An isoleucine on a strand near the end of the target's chain lay in the site we will look at, with a helical valine for company and charged residues around the margins. The target was an arsenate reductase family protein from Bacillota, and the binder was a nanobody. Nobody measured binding here: every structure and outcome came from a computational prediction.

The target sequence: MCVYTFICYGKCSTCQKARRHLEELNVSFVVREIKEENPTVEELKEWCAMSGLPLRKFFNTSGIKYRELELSKKMDSLSDEEKLVLLASDGMLVKRPLLVSEDTVIVGYRSDVYEGLK

The starting nanobody: EVQLVESGGGLVQPGGSLRLSCAASGFSFSIHPMSWVRQAPGKGLEWVATISYDGGYTDYVDSVKGRFTISRDNAKKSLYLQMNSLRAEDTAVYYCAKGHRGLISYESRGQGTLVTVSS

A model of the two together, with the target as the first chain:
């Protein structure tokens, strides 16, 4: 019924695990490569509101770019606008996978959360 | 279909406490943020609190901060509102609803539970 957009980085092992789980659950989805089609400011605003999560949860904190920009030290001082600009500037700063529909946003992969899709 | 059933309301004196519950069914509770909204007699709906789908992040209208606590149990498909230090202005019908503040699905809210705070 609902078709999800699965936003991922194809070489990421967590994304591969999440994809296999979606297939096991027989969930309909289309793939969006995060490096090729990074999220926009407008999408991130919408997804943040839909998830009920703060914008900081959308950052890939284990990523090289996150560490190079020293974002762990700066996160509390960044405004929401600054966070949105950063996230939209480089898809590799965005946490993946993301699973998105008209009424659902799931950030990252947790098997117990994905079981709620079936 | 989405079903939300609120309970736990009642008559309480100012300064008292109540715990509201909401039982959810007919949708994937654990992947959606949930909210409490309220409607005072003769007034419109007011957003009270929201909790993220994983329970890790909460937000409240200023008038209830420090007094109310929203929580959820995804295994039981249940949403809660602990209300402490109640005031007369908290008198309202309380509804649980699917969604975050600005994206609340009001059509799926339950019948509500009445909270009356009076001497």
């Amino acid at each position: 019924m609902c078709v999800y957009t699965f936003i991922c980085y194809g070489k990421c092992s967590t994304c591969q695990k999440a994809r296999r789980h979606l297939e096991e659950l027989n969930v309909s989805f289309v793939v969006r490569e995060i490096k090729e089609e990074n999220p926009t400011v407008e999408e991130l605003k919408e997804w943040c509101a839909m998830s009920g999560l703060p914008l900081r949860k959308f950052f890939n904190t284990s990523g090289i770019k996150y560490r190079e920009l020293e974002l762990s030290k700066k996160m509390d001082s960044l405004s929401d606008e600054e966070k949105l600009v950063l996230l939209a500037s480089d898809g590799m700063l965005v946490k993946r996978p993301l699973l998105v529909s008209e009424d659902t946003v799931i950030v990252g992969y947790r098997s117990d959360v994905y079981e709620g899709l079936k | 279909e989405v079903q939300l059933v609120e309970s736990g309301g009642g008559l309480v004196q100012p300064g008292g406490s109540l715990r509201l519950s909401c039982a959810a069914s007919g949708f994937s509770f654990s992947i959606h943020p949930m909210s409490w909204v309220r409607q005072a007699p003769g007034k419109g709906l007011e957003w009270v609190a929201t909790i993220s789908y994983d329970g890790g992040y909460t937000d409240y209208v200023d008038s209830v901060k420090g007094r109310f606590t929203i929580s959820r149990d995804n295994a039981k498909k249940s949403l809660y509102l602990q209300m402490n230090s109640l005031r007369a202005e908290d008198t309202a019908v309380y509804y649980c609803a699917k969604g975050h503040r600005g994206l609340i699905s009001y059509e799926s809210r339950g019948q509500g539970t009445l909270v009356t705070v009076s001497s």

That isoleucine was target I106, and the valine V113. At the outset, the binder's CDR1 lay against target T104, I106 and G116, CDR2 reached from the loop at target G52 to P54 across to V113, and CDR3 met the helix bearing target A49 and M50. Each step mutated the best design so far, which we will call the parent.

## Step 1: Y53->W + Y57->E

We began with two CDR2 tyrosines. Binder Y53 rested against target S51, L53, I106 and V113 and hydrogen-bonded to the V107 backbone, while binder Y57 leaned on target P54. The double mutant was predicted to bind far worse. It could not be placed reliably on the target, and the blame could not be divided between the mutations.

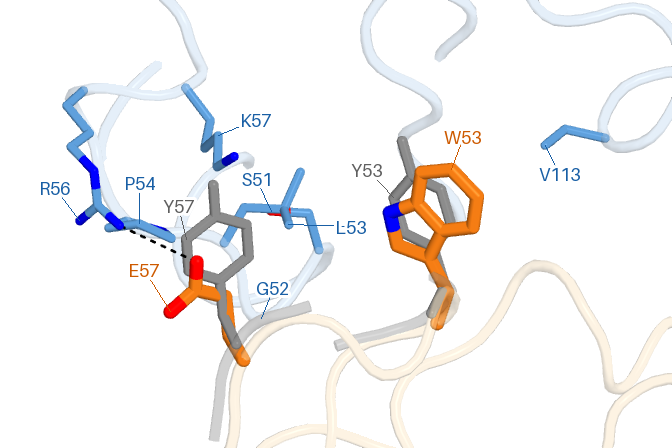
Y53->W + Y57->E near target L53, P54 and V113, with old side chains in gray, new ones in orange and target residues in blue. Each close-up shows one of several predicted models, with close polar atoms joined by dashes; the discussion ignores those that don't recur across predictions.

## Step 2: Y57->Q

Next, binder Y57, the partner of target P54, changed on its own. The result was a poorer predicted binder, with no dependable pose. Aromatic rings stack well against proline, and a flexible amide probably could not substitute.

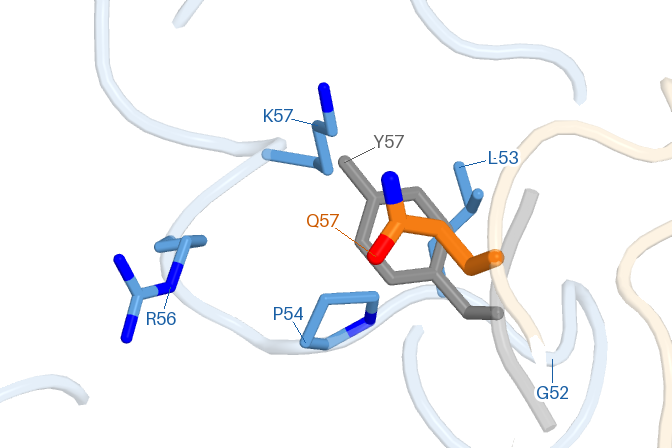
Y57->Q beside target P54, R56 and K57.

## Step 3: Y57->I

The same tyrosine over target P54 then became isoleucine. This was expected to reduce affinity, and the binding geometry was uncertain. Hydrophobicity alone was apparently no replacement for a broad, flat ring.

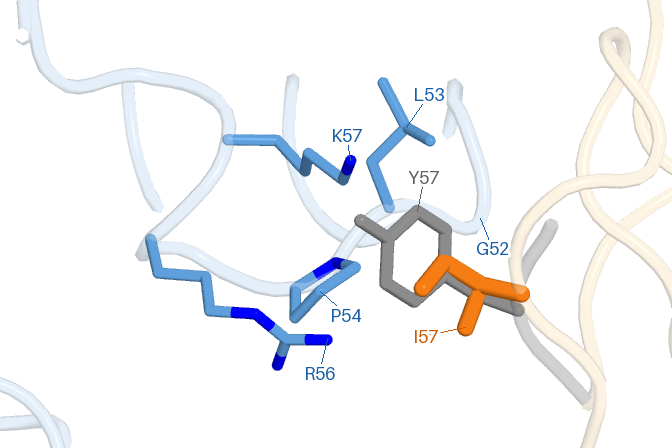
Y57->I with target G52, L53 and P54.

## Step 4: S28->Y

In CDR1, binder S28 hydrogen-bonded to the backbone of target G116. Tyrosine there was predicted to impair binding. No trustworthy pose emerged, so crowding by the large ring remained only a guess.

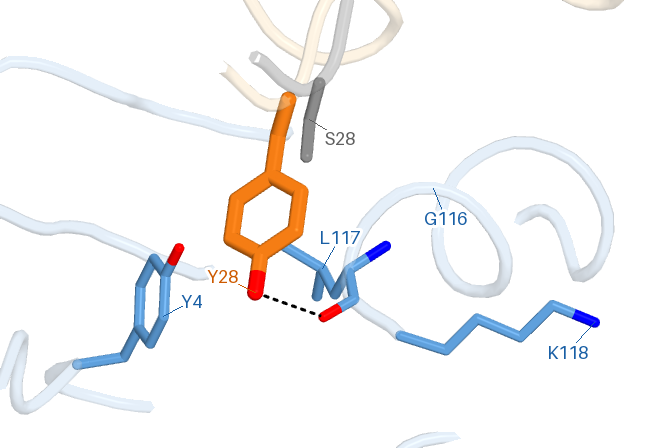
S28->Y near target Y4, G116 and L117.

## Step 5: S52->N

Binder S52, in CDR2, sat against target G52 and L53. With asparagine, the nanobody was predicted to bind worse, and its placement was unresolved. A larger polar group may have been a poor neighbour for the leucine.

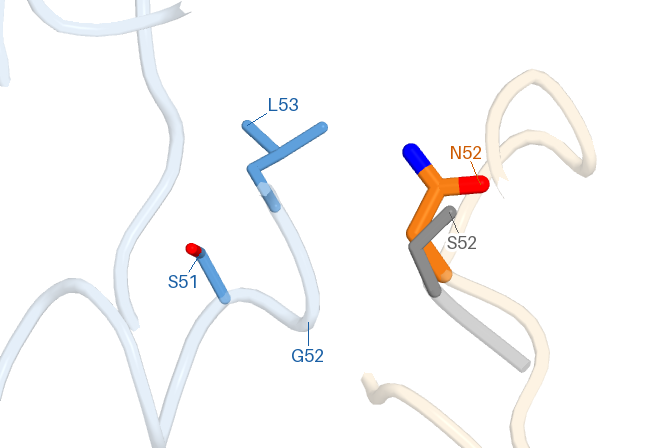
S52->N facing target S51, G52 and L53.

## Step 6: S30->Y + Y57->R

Binder S30, in CDR1, only grazed target G116, while Y57 covered target P54. Mutating both gave a much poorer predicted binder, with no contacts reliable enough to read. Losing the ring at 57 plausibly contributed, though the share owed to Y30 was unknown.

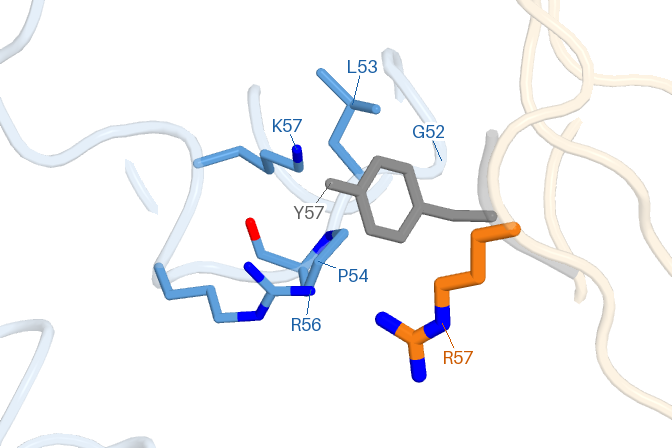
Y57->R beside target P54, R56 and K57.

## Step 7: I31->Q + S52->T

Binder I31, in CDR1, nestled against target T104, I106 and G116, and binder S52 against target G52 and L53. This pair was expected to reduce affinity sharply, and the complex had no settled arrangement. Putting an amide against I106 may have been costly, but neither mutation was tested alone.

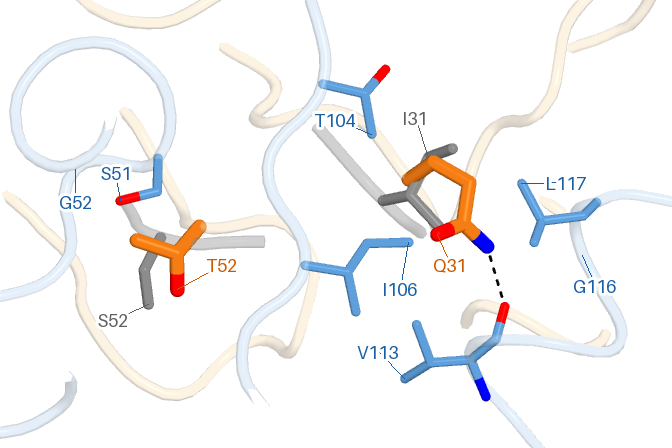
I31->Q + S52->T among target G52, T104, I106 and G116.

## Step 8: S52->V + L103->R

Here binder S52, beside target G52 and L53, changed along with CDR3's L103, which touched target A49 and M50. The mutant was predicted to bind better and became the parent.

Binder V52 kept both of the serine's contacts, while R103 held on to target A49 and formed a salt bridge with E46. Binder I31 left target G116 but gained a backbone hydrogen bond to T104, and binder H100 bonded to the target's A49 backbone. Valine may have suited the leucine, and arginine could lie along the helix while reaching an acid. Either or both could explain the gain.

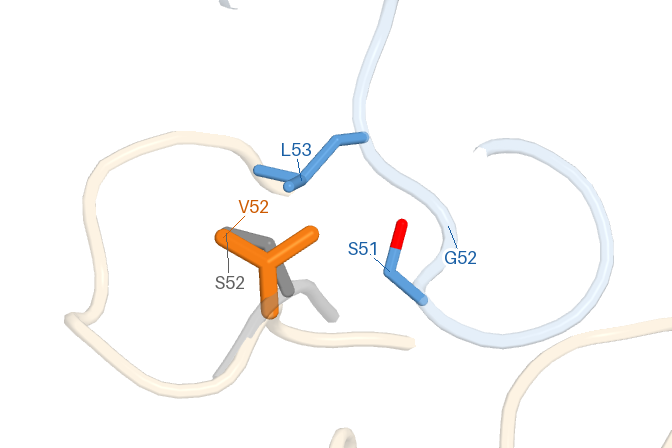
S52->V against target S51, G52 and L53.

## Step 9: Y53->I

In this parent, binder Y53 touched target L53, I106 and V113 and still bonded to the V107 backbone. Isoleucine was predicted to impair binding severely, leaving no credible pose. Presumably it gave up the tyrosine's interactions and offered nothing in return.

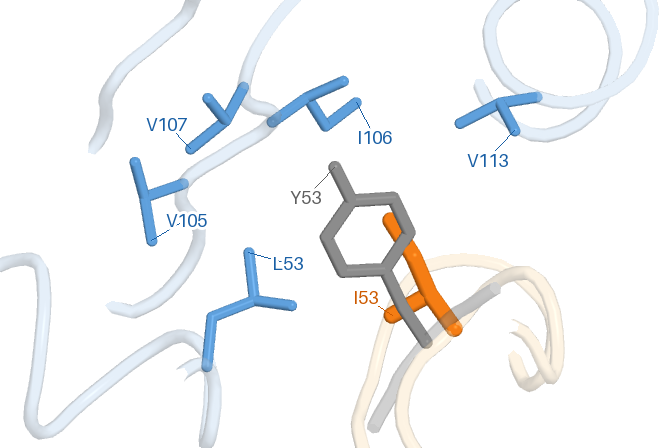
Y53->I near target L53, I106, V107 and V113.

## Step 10: Y53->P

What about proline in place of that tyrosine, with its contacts to target L53, I106, V107 and V113? This was a far better predicted binder, and it was carried forward.

Binder P53 itself touched only target V113. Binder S30, however, now lay against V113 and hydrogen-bonded to the backbones of target V113 and G116. Binder I31 lost its bond to target T104, and binder P33 and V52 lost touch with target S51 and G52, respectively. The benefit was probably indirect: a compact, rigid residue may have shaped CDR2 so that CDR1 could settle against the helix.

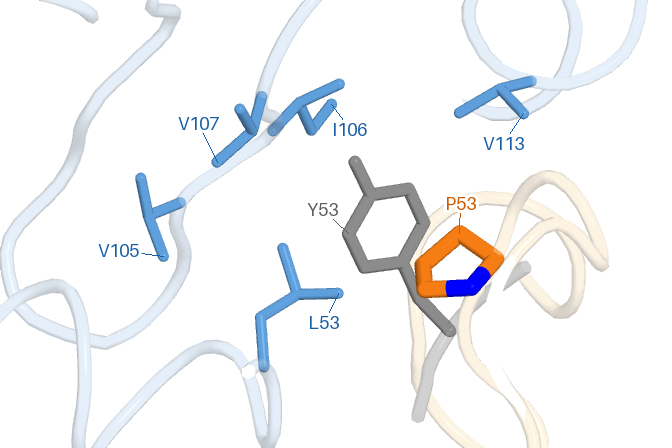
Y53->P near target L53, I106, V107 and V113.

## Step 11: S30->A + G55->D

Binder S30 now bonded to the backbones of target D112, V113 and G116, whereas G55 in CDR2 had no consistent partner. Changing both was predicted to make binding far worse. Binder A30 merely brushed those three residues, and D55 hardly reached target K57, K95 and R110. The missing hydroxyl was a natural suspect, but its effect could not be separated from that of the aspartate.

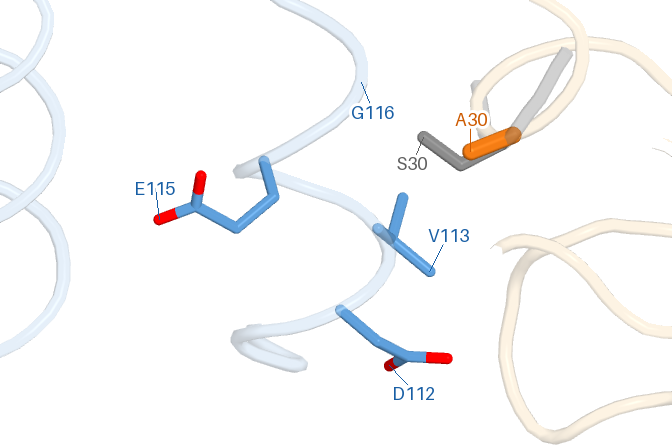
S30->A beside target D112, V113 and G116.

## Step 12: D54->P

Binder D54, in CDR2, lay against target R110 and made a backbone hydrogen bond to it. Proline was expected to reduce affinity greatly. It still touched R110, but the bond was gone, and binder I31 slipped off target G116. Despite some new contacts elsewhere, a second consecutive proline seemed to seat this version of the loop poorly.

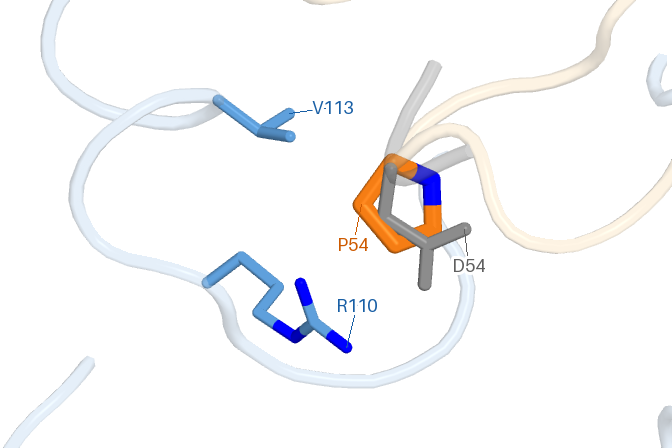
D54->P with target R110 and V113.

## Step 13: S28->H + D54->P

The same mutation beside target R110 was then paired with one at binder S28, the hydrogen-bond partner of target G116. The combination was a poorer predicted binder than the parent.

Binder H28 kept that bond and added contact with target L117. Binder P54 retained the backbone bond to target R110 and spread onto I106, V107 and V113, but binder S30 and I31 lost their hold on target G116. The setback was smaller than with proline alone, suggesting that histidine partly compensated.

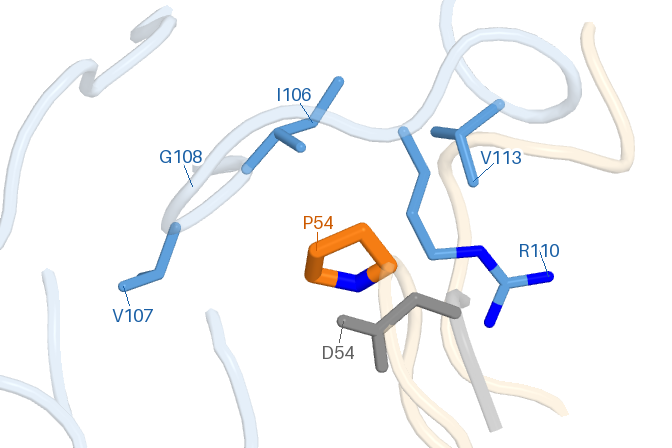
D54->P among target I106, V107, R110 and V113.

## Step 14: G55->D

Binder G55, which had no lasting contact, now changed by itself. The mutant was predicted to bind much worse. Although D55 formed a salt bridge with target K57, binder D54 no longer rested on target R110, and framework N74 drew away from target D112. Perhaps adjacent aspartates repelled each other and distorted the loop. This mutation alone could have accounted for step 11.

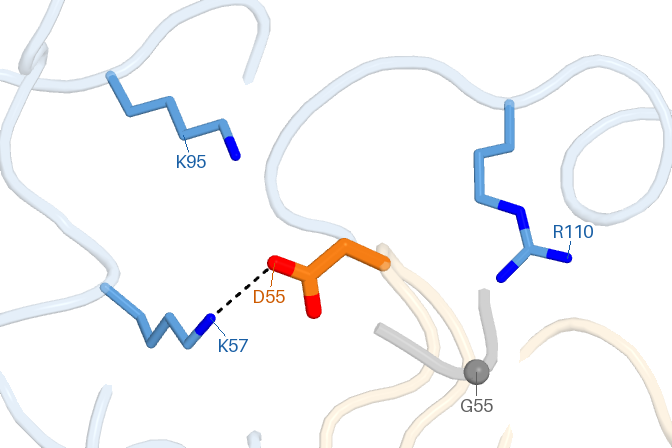
G55->D near target K57, K95 and R110, with the old binder laid onto the new pose.

## Step 15: D54->L

Leucine next replaced binder D54, the neighbour of target R110. It was predicted to impair binding heavily. Binder L54 touched target G108, R110 and V113 but lacked the backbone bond to R110, and extra nonpolar contact apparently did not make up for it.

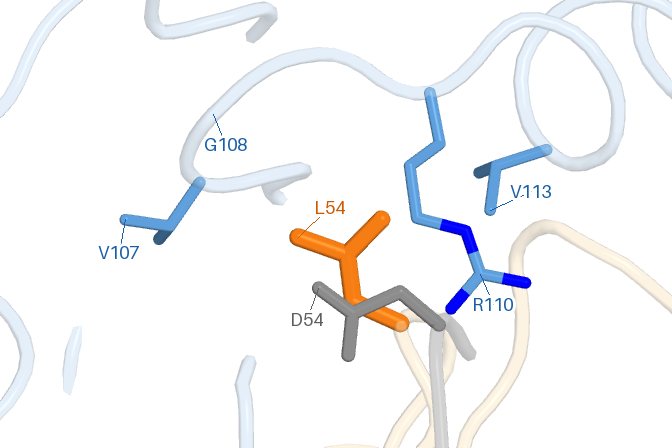
D54->L against target G108, R110 and V113.

## Step 16: D54->P + G55->D

Now binder D54, bonded to target R110, and the unengaged G55 changed together. The pair was predicted to improve binding and became the parent, although each mutation alone had been strongly unfavourable.

Binder P54 kept the backbone bond to target R110 and fitted against I106, V107, G108, R110 and V113. Binder D55 formed its salt bridge with target K95 this time, and binder Y57 gained contact with target K57. One reading is that proline removed the neighbouring negative charge, while the salt bridge held the stiffened loop in place.

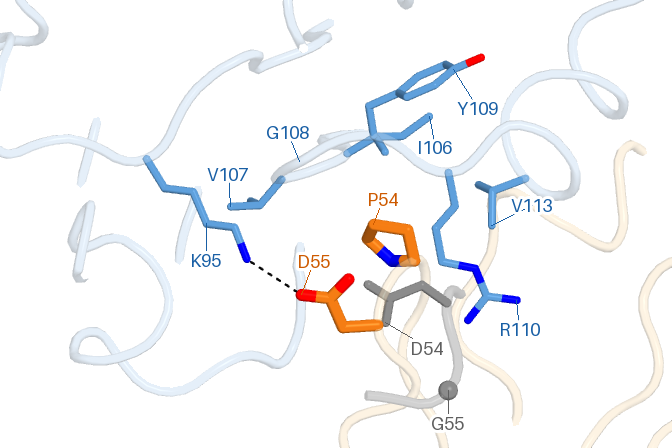
D54->P + G55->D among target K95, I106, G108, R110 and V113.

## Step 17: Y57->H + R103->Y

Binder Y57 now covered target L53, P54 and K57, and binder R103 paired with target E46 while lying on A49 and M50. Replacing both was expected to reduce affinity substantially.

Binder H57 scarcely met the target loop. Y103 stayed on the helix but traded the salt bridge for a hydrogen bond to target E46, and binder S30 lost its grip on target V113 and G116. The smaller ring, the lost charge or both may have been responsible.

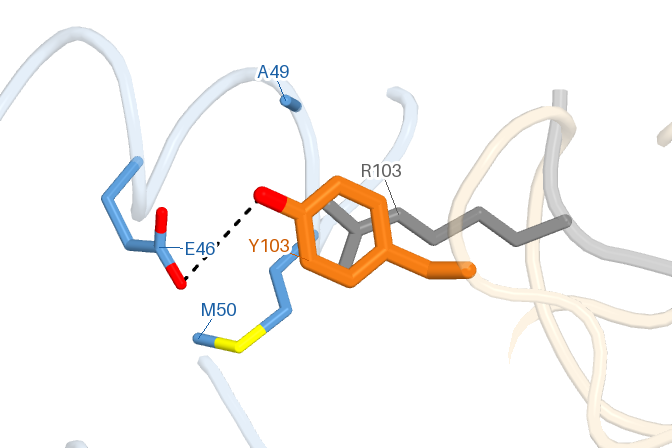
R103->Y against target E46, A49 and M50.

## Step 18: H32->Y

Binder H32, in CDR1, made only glancing contact with target T104. Tyrosine left predicted binding essentially unchanged, so the parent stayed. Y32 lay against target D103 and T104 and hydrogen-bonded to that aspartate, and binder I31 regained its backbone bond to T104. The contacts did not explain why no benefit followed.

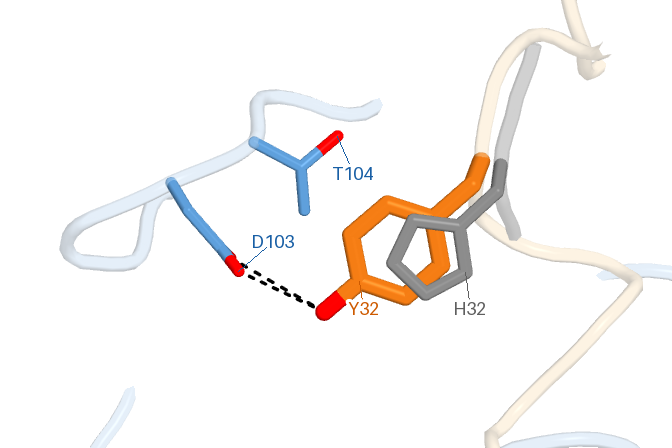
H32->Y beside target D103 and T104.

## What the target wanted

The best design came from step 16 and carried S52->V + Y53->P + D54->P + G55->D + L103->R. It was a far better predicted binder than the starting nanobody, with a confidently modelled interface.

Its sequence: EVQLVESGGGLVQPGGSLRLSCAASGFSFSIHPMSWVRQAPGKGLEWVATIVPPDGYTDYVDSVKGRFTISRDNAKKSLYLQMNSLRAEDTAVYYCAKGHRGRISYESRGQGTLVTVSS

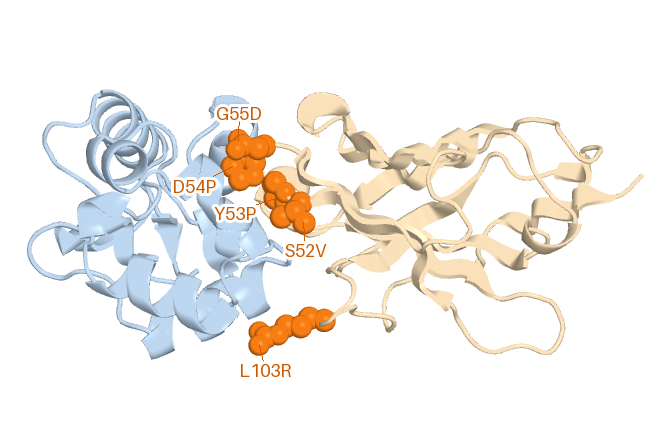
The final complex, with the target in pale blue, the binder in pale orange and side chains that differ from the start as orange spheres.

The predictions favored a compact, stiff CDR2: valine at 52 against target L53, prolines at 53 and 54 over the patch around target V113 and I106, a backbone bond to target R110, and aspartate at 55 reaching target K95. The mutations at 54 and 55 helped only as a pair. At binder 57, tyrosine over target P54 was preferred in every comparison.

On either side, the favored design used serines at binder 28 and 30 to bond to the target's helical backbone, and a hydrophobic I31 against target I106, V113 and L117. In CDR3, H100 bonded to the backbone around target A49, and a long, positive side chain at 103 met target E46, though that arginine was never tested apart from V52.

The predictions argued against giving up binder Y57, and against tyrosine at 28, asparagine at 52, isoleucine at 53, adjacent acids at 54 and 55, or mutations at 54 that sacrificed the backbone bond to target R110.